# Changing a minibinder against HTATIP2

The target is the oxidoreductase HTATIP2 from Artemia franciscana.

Target sequence: MKAFIVGSTGEVGKEVLRSLAAMSIYSSITAFNRRLVEYQDEELKQRITQKVIDFDNINKDDFQGFDAGFCTLGTTRGKAGVEGFVKVDYDYVMHVARAAKDGNCQQFHFASSKGASANSMFLYTKTKGRVEEDLKILEFPRLCIYRPGLLICQREESRPLEAITRALSKFADFNYWWSIPTSMVAKAMVANSLKEGKSVELLEQSDIIKLARNSN

Starting binder: DDEEDAIVKPITKYLSKRDKRGRAFQRYMKKKGEKITLDLLLQFLIAAQNGPPFDDPDDLFAEDDN

Predicted complex (target, then binder):
Amino acid sequence: MKAFIVGSTGEVGKEVLRSLAAMSIYSSITAFNRRLVEYQDEELKQRITQKVIDFDNINKDDFQGFDAGFCTLGTTRGKAGVEGFVKVDYDYVMHVARAAKDGNCQQFHFASSKGASANSMFLYTKTKGRVEEDLKILEFPRLCIYRPGLLICQREESRPLEAITRALSKFADFNYWWSIPTSMVAKAMVANSLKEGKSVELLEQSDIIKLARNSN
Amino acid sequence: DDEEDAIVKPITKYLSKRDKRGRAFQRYMKKKGEKITLDLLLQFLIAAQNGPPFDDPDDLFAEDDN
């Protein structure tokens, strides 16, 4: 199978890339990046074709002939302003999705979020909800939307958030009711891509956990 | 419910003391006259974790559609 990924440097995206590289059925893995990325893992480096592209001006020839696309694009740390956020989390996602659809991508896997809704009070989850709706309009042969809860990164990036995650776990601390490791999300997305599916799949946190656990 | 409040209230108090976004969330919900449920608290945490560090913490909140 031939896969592409966008957003491979984010916390979920780097785990998706690692999971893809571990799967021999994915003989070709292309990471489309906004700038050149120095991969530290030599095994990943040999499994991955990196292409630096302009997300404002997608060359649709770059997106021809993929079996599966994985979209984990999101605004990273250091980006400022509402407009910059929407440009990455909405515009770039939709540019990629349209190019992938035009290139006959057979399945598209989108990392959304718990609470994604066009009517959300939060800019982040509202933007995710709008993308979900517009991806459905594109009519991929298979669209998979994943709505993980609070992400647990393998390395702690925020001490206040970790403390809050521990406090929440005190009251319902099994089976990842509200939080999930990024590695589990990634494992679930890649494992699901290898299964037969339907035209639109919406996977909530409990579905993601089941997929990750059943893939071992 | 009382079990939900036992979880939500200590966390919102902690956030209000340590984080501008936590204070903005409390002000926003107070202005709306709405209770912070566990579900809304989780959505706030997800938005704060995954969004950019806006200079204005009110940018965390979406504009009304109307």

Binding was never measured here, and every structure and outcome below is a computed prediction.

1. What does Gln43Tyr/Pro53Gln/Leu60Glu/Ala62Trp do to the starting binder? Prediction: a large loss, so the start remains the working design. Binder Leu60 and Ala62 form backbone hydrogen bonds with target Leu123 and Met121, whereas their replacements make no lasting contact. The binder shifts, and its Gln53 takes over the bond to Leu123. Tyr43 keeps the old contacts and adds target Lys114, so the disrupted binder loop seems the likelier cause.

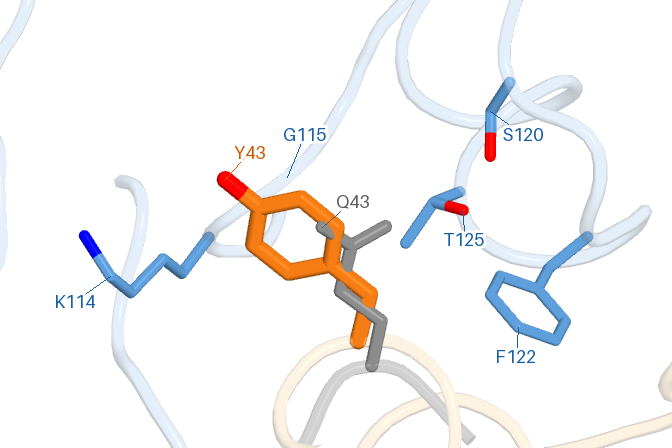
Gln43Tyr near target Lys114, Gly115 and Phe122, with the old side chain gray, the new one orange and target residues blue. Here and below, any dashes link polar atoms that lie close in one sampled model; the text goes by what most predictions agree on, which may be fewer bonds.

2. How does Ile7Val/Leu40Met fare? Prediction: tolerated, but not carried forward. Val7 rests on target Phe171 as isoleucine did, and Met40 firms up a faint contact with target Met121. Both changes preserve hydrophobic character, and small gains and losses elsewhere may cancel.

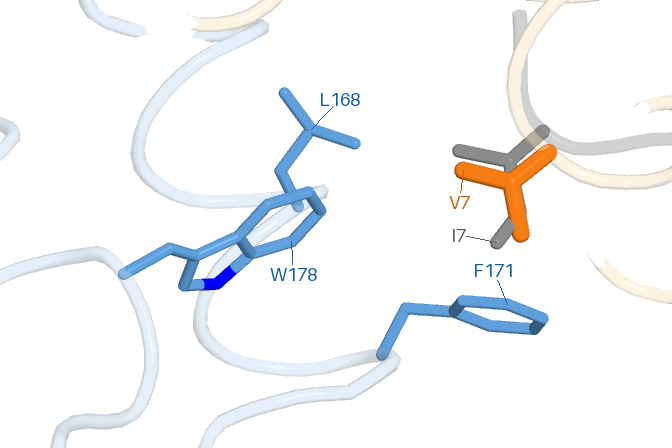
Ile7Val beside target Leu168, Phe171 and Trp178.

3. What about Leu15Phe/Leu42Met/Leu45Met/Ile46Leu? Prediction: this design ranks worse. Positions 15 and 42 keep their partners, while Met45 trades target Ile164 for Leu150. Leu46 loses the contact that isoleucine makes with target Tyr124. All four remain hydrophobic, which suggests that shape matters too.

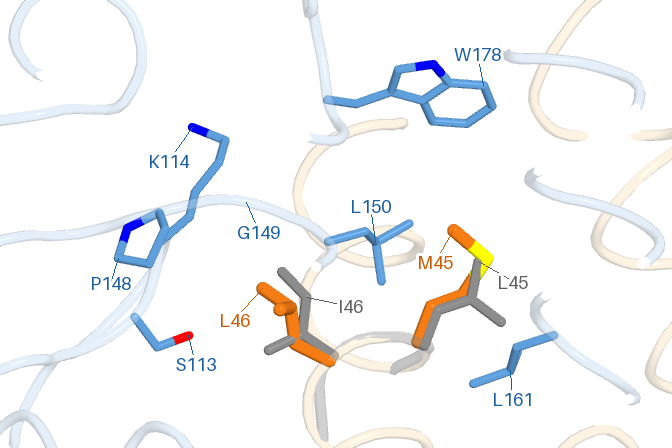
Ile46Leu and Leu45Met near target Lys114, Gly149 and Leu150.

4. Does Leu45Gly/Gln49Ile make a difference? Prediction: it comes out ahead and becomes the working design. Gly45 largely lets go of target Ile164, but Ile49 now reaches that residue, along with Leu150 and Glu162. Gln49's hydrogen bond to the target's Leu151 backbone disappears, while binder Asn50 gains bonds to the backbones of both Gly149 and Leu151. Nonpolar packing beside these new bonds may explain the gain, though neither change is tested alone.

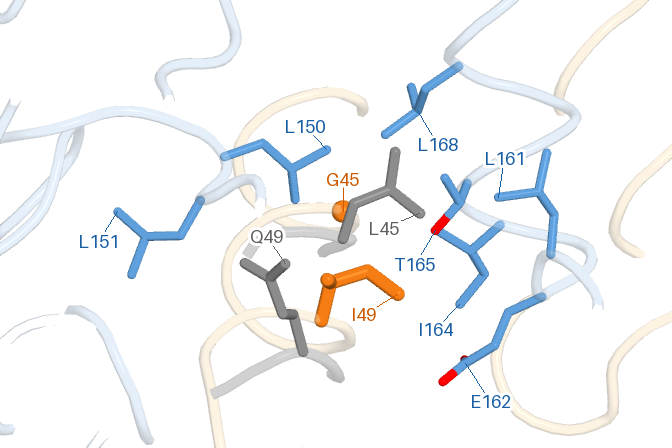
Gln49Ile and Leu45Gly near target Leu150, Leu151 and Ile164.

5. Where does Leu40Met/Ile49Glu/Phe54Pro/Ala62Gly land? Prediction: behind the working design. Glu49 loses target Ile164 and puts a charge against Leu150 and Leu161. Pro54 gives up the phenylalanine's contacts with target Ala80, Gly81, Phe85 and Leu123. Positions 40 and 62 keep their interactions, so lost hydrophobic packing at 49 and 54 is a plausible cause.

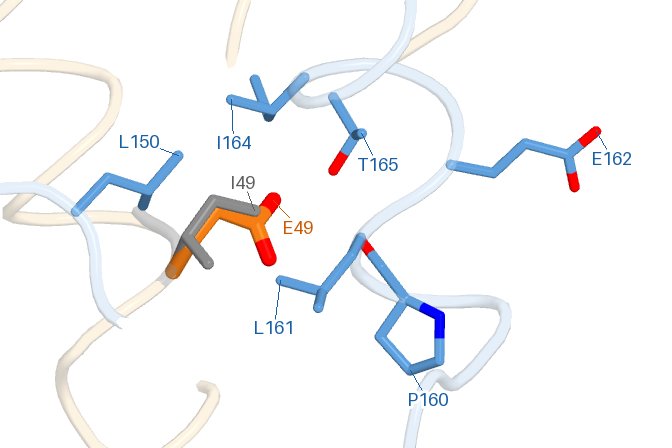
Ile49Glu among target Leu150, Leu161, Glu162 and Ile164.

6. What follows from Gly22Met/Tyr28Arg/Gly45Phe/Asp56Asn? Prediction: the set is advantageous, and all four changes enter the working design. Phe45 lies against target Ile164 and Leu168, a nonpolar helix surface that glycine only grazes. Arg28 loosens contact with target Met121, binder Phe25 regains it, and positions 22 and 56 stay off the interface. The added packing may help, but the credit cannot be assigned to one change.

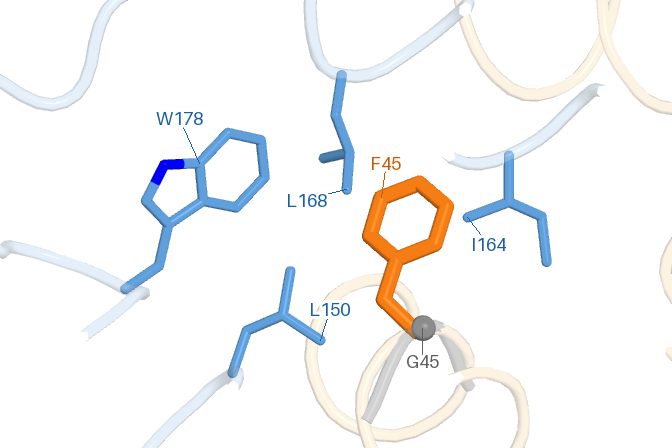
Gly45Phe beside target Leu150, Ile164, Leu168 and Trp178.

7. How does Thr12Val/Pro53Arg compare? Prediction: about level, so the working design stands. Where proline only brushes the target loop, Arg53 makes backbone hydrogen bonds with its Gly78 and Ala80. It also approaches target Arg159, whose like charge might offset some benefit. Position 12 has no regular partner in either form.

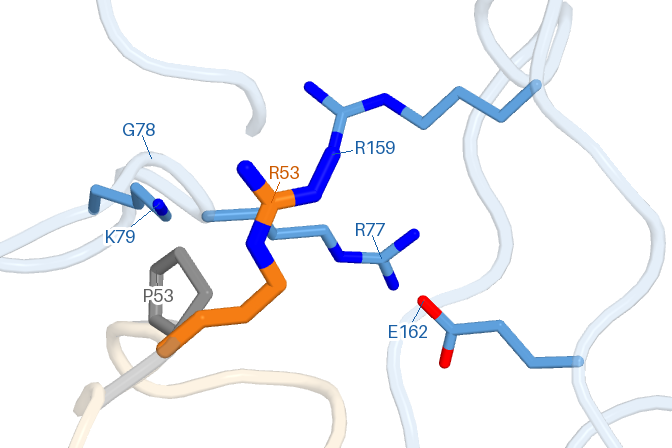
Pro53Arg near target Gly78, Lys79 and Arg159.

8. And Lys31Arg/Pro53Arg? Prediction: harmless, but not adopted. Arg53 again bonds to the backbone of target Ala80, and position 31 stays off the interface. With two designs giving the same result, extra backbone bonds here appear to add little.

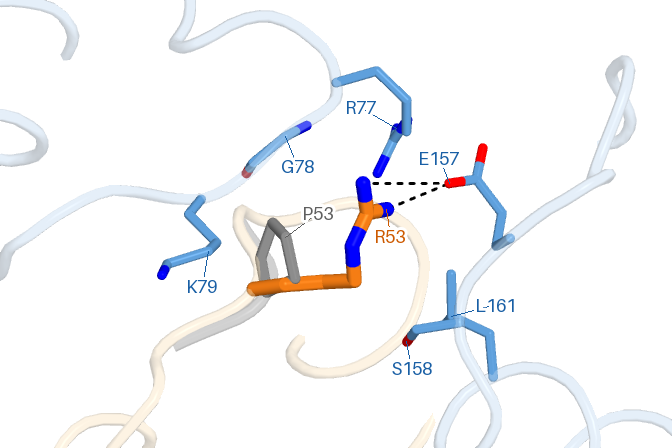
Pro53Arg near target Arg77, Gly78 and Lys79.

9. What is the effect of Asn50Arg/Pro52Gln? Prediction: the pair is harmful. Arg50 still touches target Tyr124 and Leu151 but lacks asparagine's hydrogen bonds to the Gly149 and Leu151 backbones. Gln52 loses target Thr75 while bonding to Gly78 and Lys79. The short amide at 50 may fit the target backbone better than a long arginine, although losing the rigid proline could also matter.

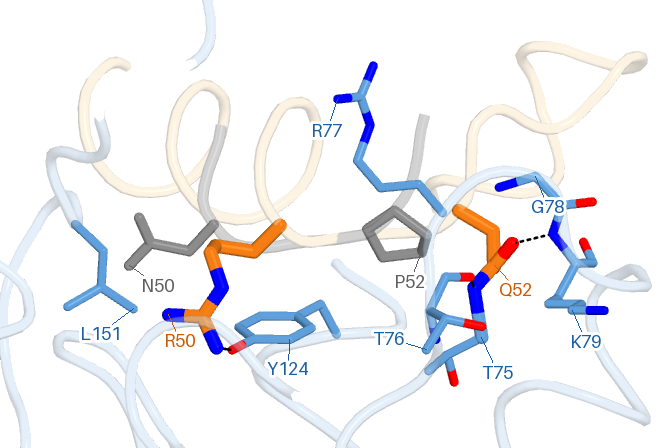
Asn50Arg and Pro52Gln near target Thr75, Lys79, Tyr124 and Leu151.

10. How does the binder respond to Ile7Asp/Asp59Met? Prediction: it ranks worse. Asp7 loses a faint contact with target Phe171, while Met59 keeps target Val82. The binder moves, and its Tyr14, Leu15 and Ile49 lose contacts along one target helix. The local contacts do not clearly explain that movement.

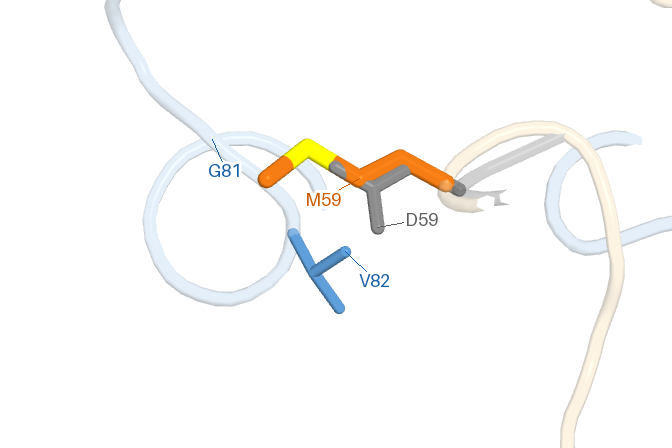
Asp59Met beside target Gly81 and Val82.

11. What happens with Leu42Gln/Glu63Asp? Prediction: essentially no change, and neither is kept. Gln42 retains target Trp178 and adds Lys114, so this site apparently accepts a neutral polar side chain. Asp63 drops a backbone hydrogen bond to target Lys126 without an evident net cost.

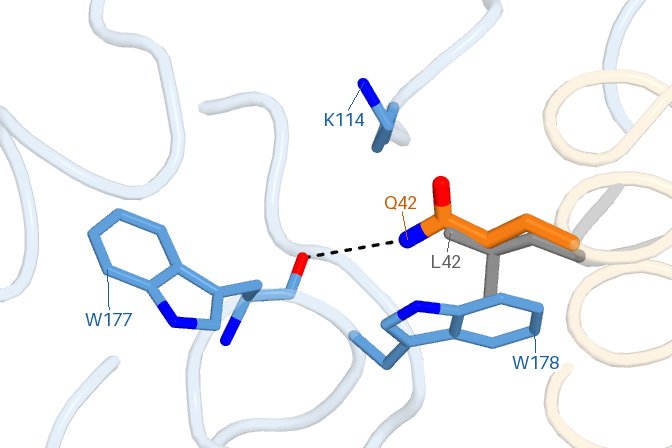
Leu42Gln beside target Lys114, Trp177 and Trp178.

12. Where does Tyr14Lys/Phe25Val/Leu38Val/Phe61Ile rank? Prediction: far behind the working design. Lys14 loses target Arg166 and Ala167. Binder Phe25 and Phe61 each touch both Met121 and Phe122 on the target, but their smaller replacements reach only one apiece. The binder shifts, with Val38 leaving target Trp177 for Phe171 and Phe174. Removing three aromatic rings together probably strips away too much packing.

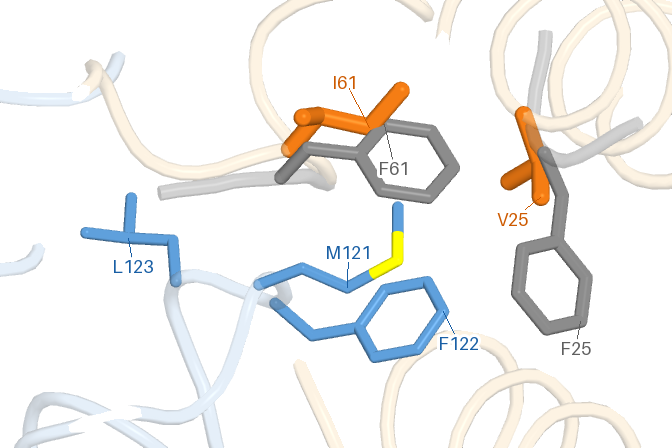
Phe61Ile and Phe25Val around target Met121, Phe122 and Leu123.

13. What does Met29Gln/Leu40Val/Leu42Phe/Phe44His bring? Prediction: a large loss. Gln29 mostly releases target Met121, Val40 loses its faint contacts, and His44 sets a more polar ring against target Phe122. Phe42 adds target Leu168, but binder Tyr14 and Leu15 shed contacts. Weaker hydrophobic cover over Met121 and Phe122 is one reasonable explanation.

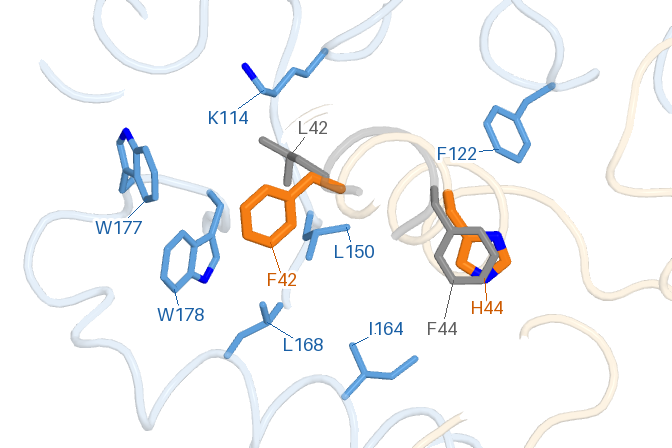
Leu42Phe and Phe44His near target Phe122, Leu168 and Trp178.

14. Does Asp2Glu/Phe45Leu alter the picture? Prediction: the pair is tolerated, leaving the working design in place. Position 2 stays off the interface, and Leu45 only skims target Ile164 and Leu168. The ring's closer packing therefore seems dispensable, a reason not to credit it alone for design 6.

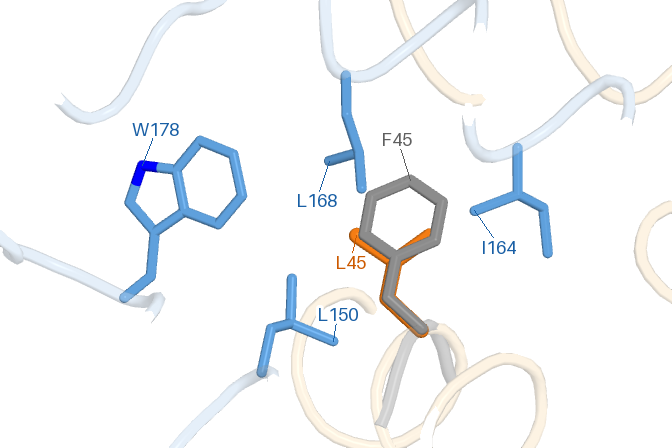
Phe45Leu beside target Leu150, Ile164 and Leu168.

15. How about Phe25Val/Leu42Glu/Phe45Leu/Phe54Gln? Prediction: strongly damaging. Glu42 gains a salt bridge to target Lys114 and a hydrogen bond to Tyr176, while Leu45 touches target Ile164 and Trp178. However, Val25 loses target Met121, and Gln54 abandons the patch around target Val82, Phe85 and Leu123. The new polar bonds apparently cannot repay the lost packing.

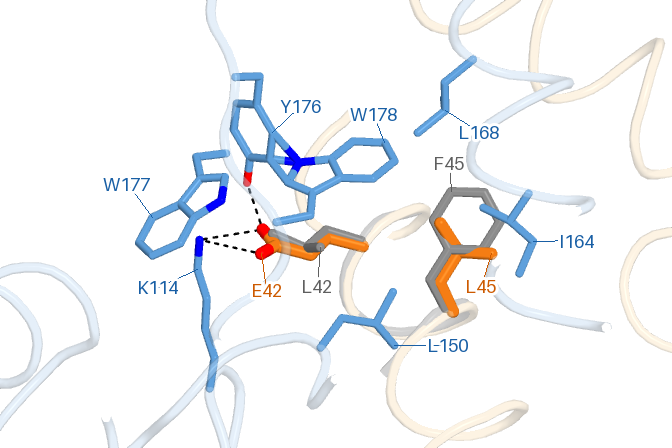
Leu42Glu and Phe45Leu near target Lys114, Ile164, Tyr176 and Trp178.

16. What comes of Phe44Leu/Pro52Leu? Prediction: the design ranks far worse. In the working design, Phe44 meets target Phe122, and Pro52 sits against target Thr75 and Phe85. The variant cannot be placed reliably, so its contacts are unknown. The aromatic pairing, the proline's restraint on the loop, or both may be important.

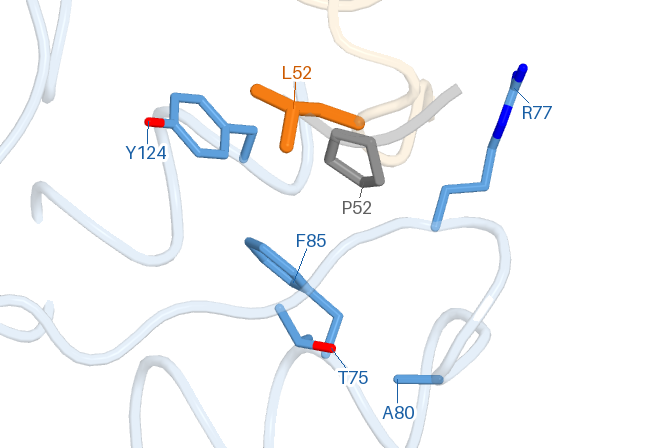
Pro52Leu with target Thr75, Phe85 and Tyr124.

17. How does Ile11Asn/Asp39Ile/Gln43Arg/Phe54Gln turn out? Prediction: very harmful. Before the changes, Ile11 touches target Phe171, Asp39 grazes target Lys114, Gln43 meets target Gly115 and Phe122, and Phe54 covers the target's Phe85 patch. No dependable arrangement emerges afterward. Making two hydrophobic contact residues polar is a possible cause, but there are no new contacts to confirm it.

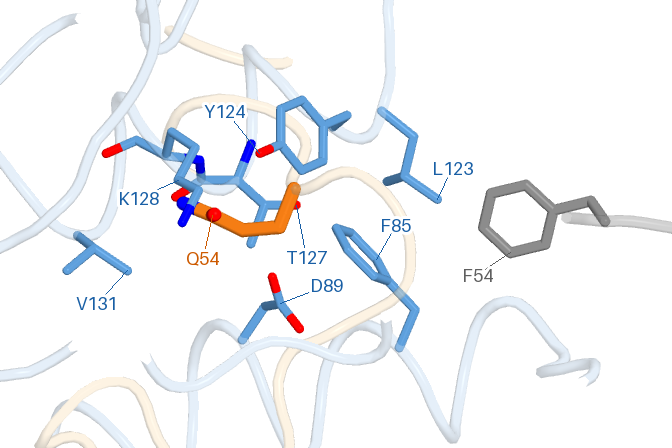
Phe54Gln, with the variant laid onto the earlier design's pose, near target Phe85, Leu123 and Tyr124.

18. What does Tyr14Glu/Arg28His/Asn50Tyr/Leu60Val do? Prediction: it comes out far behind. Glu14 loses target Arg166 and Ala167, and binder Ile11 and Leu15 also shed contacts. Tyr50 keeps the hydrogen bond to target Leu151 but not Gly149. Val60 keeps its backbone bond but leaves target Phe122. These scattered losses probably outweigh gains such as His28's closer contact with target Met121.

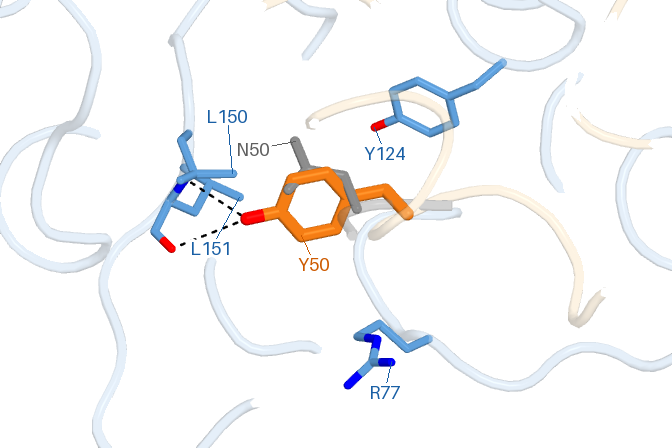
Asn50Tyr, with the old binder laid onto the new pose, near target Tyr124, Leu150 and Leu151.

Design 6 is the best overall in the prediction. It builds on design 4 and differs from the start by Gly22Met/Tyr28Arg/Leu45Phe/Gln49Ile/Asp56Asn.

Final binder: DDEEDAIVKPITKYLSKRDKRMRAFQRRMKKKGEKITLDLLLQFFIAAINGPPFDNPDDLFAEDDN

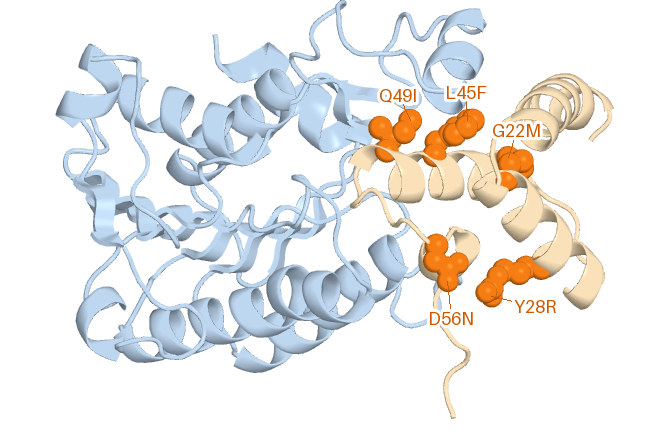
The whole final complex, with the target pale blue, the binder pale orange and side chains that differ from the start as orange spheres.

The predictions favor broad hydrophobic coverage of this target, though grouped changes make each position's role an inference. Binder Phe25, Met29, Phe44 and Phe61 surround target Met121 and Phe122, where large nonpolar side chains appear preferred. Binder Pro52 and Phe54 supply a rigid residue and an aromatic ring at the target's Phe85 patch. Along the target stretch from Ala163 to Phe171, the favored binder residues are the nonpolar Ile11, Leu15 and Ile49 and the aromatic Tyr14, while Ile46 reaches target Tyr124.

The favored polar interactions mainly involve the target's backbone: a short amide at binder position 50 for Gly149 and Leu151, and the main chain of binder positions 60 and 62 for Leu123 and Met121. The binder has some latitude, with leucine or glutamine at 42, phenylalanine or leucine at 45, and proline or arginine at 53. The predictions argue against shrinking the aromatics at 25, 44 and 61, removing the rings at 14 and 54, placing a negative charge at 49, enlarging 50, or giving up hydrophobic packing in exchange for a new salt bridge.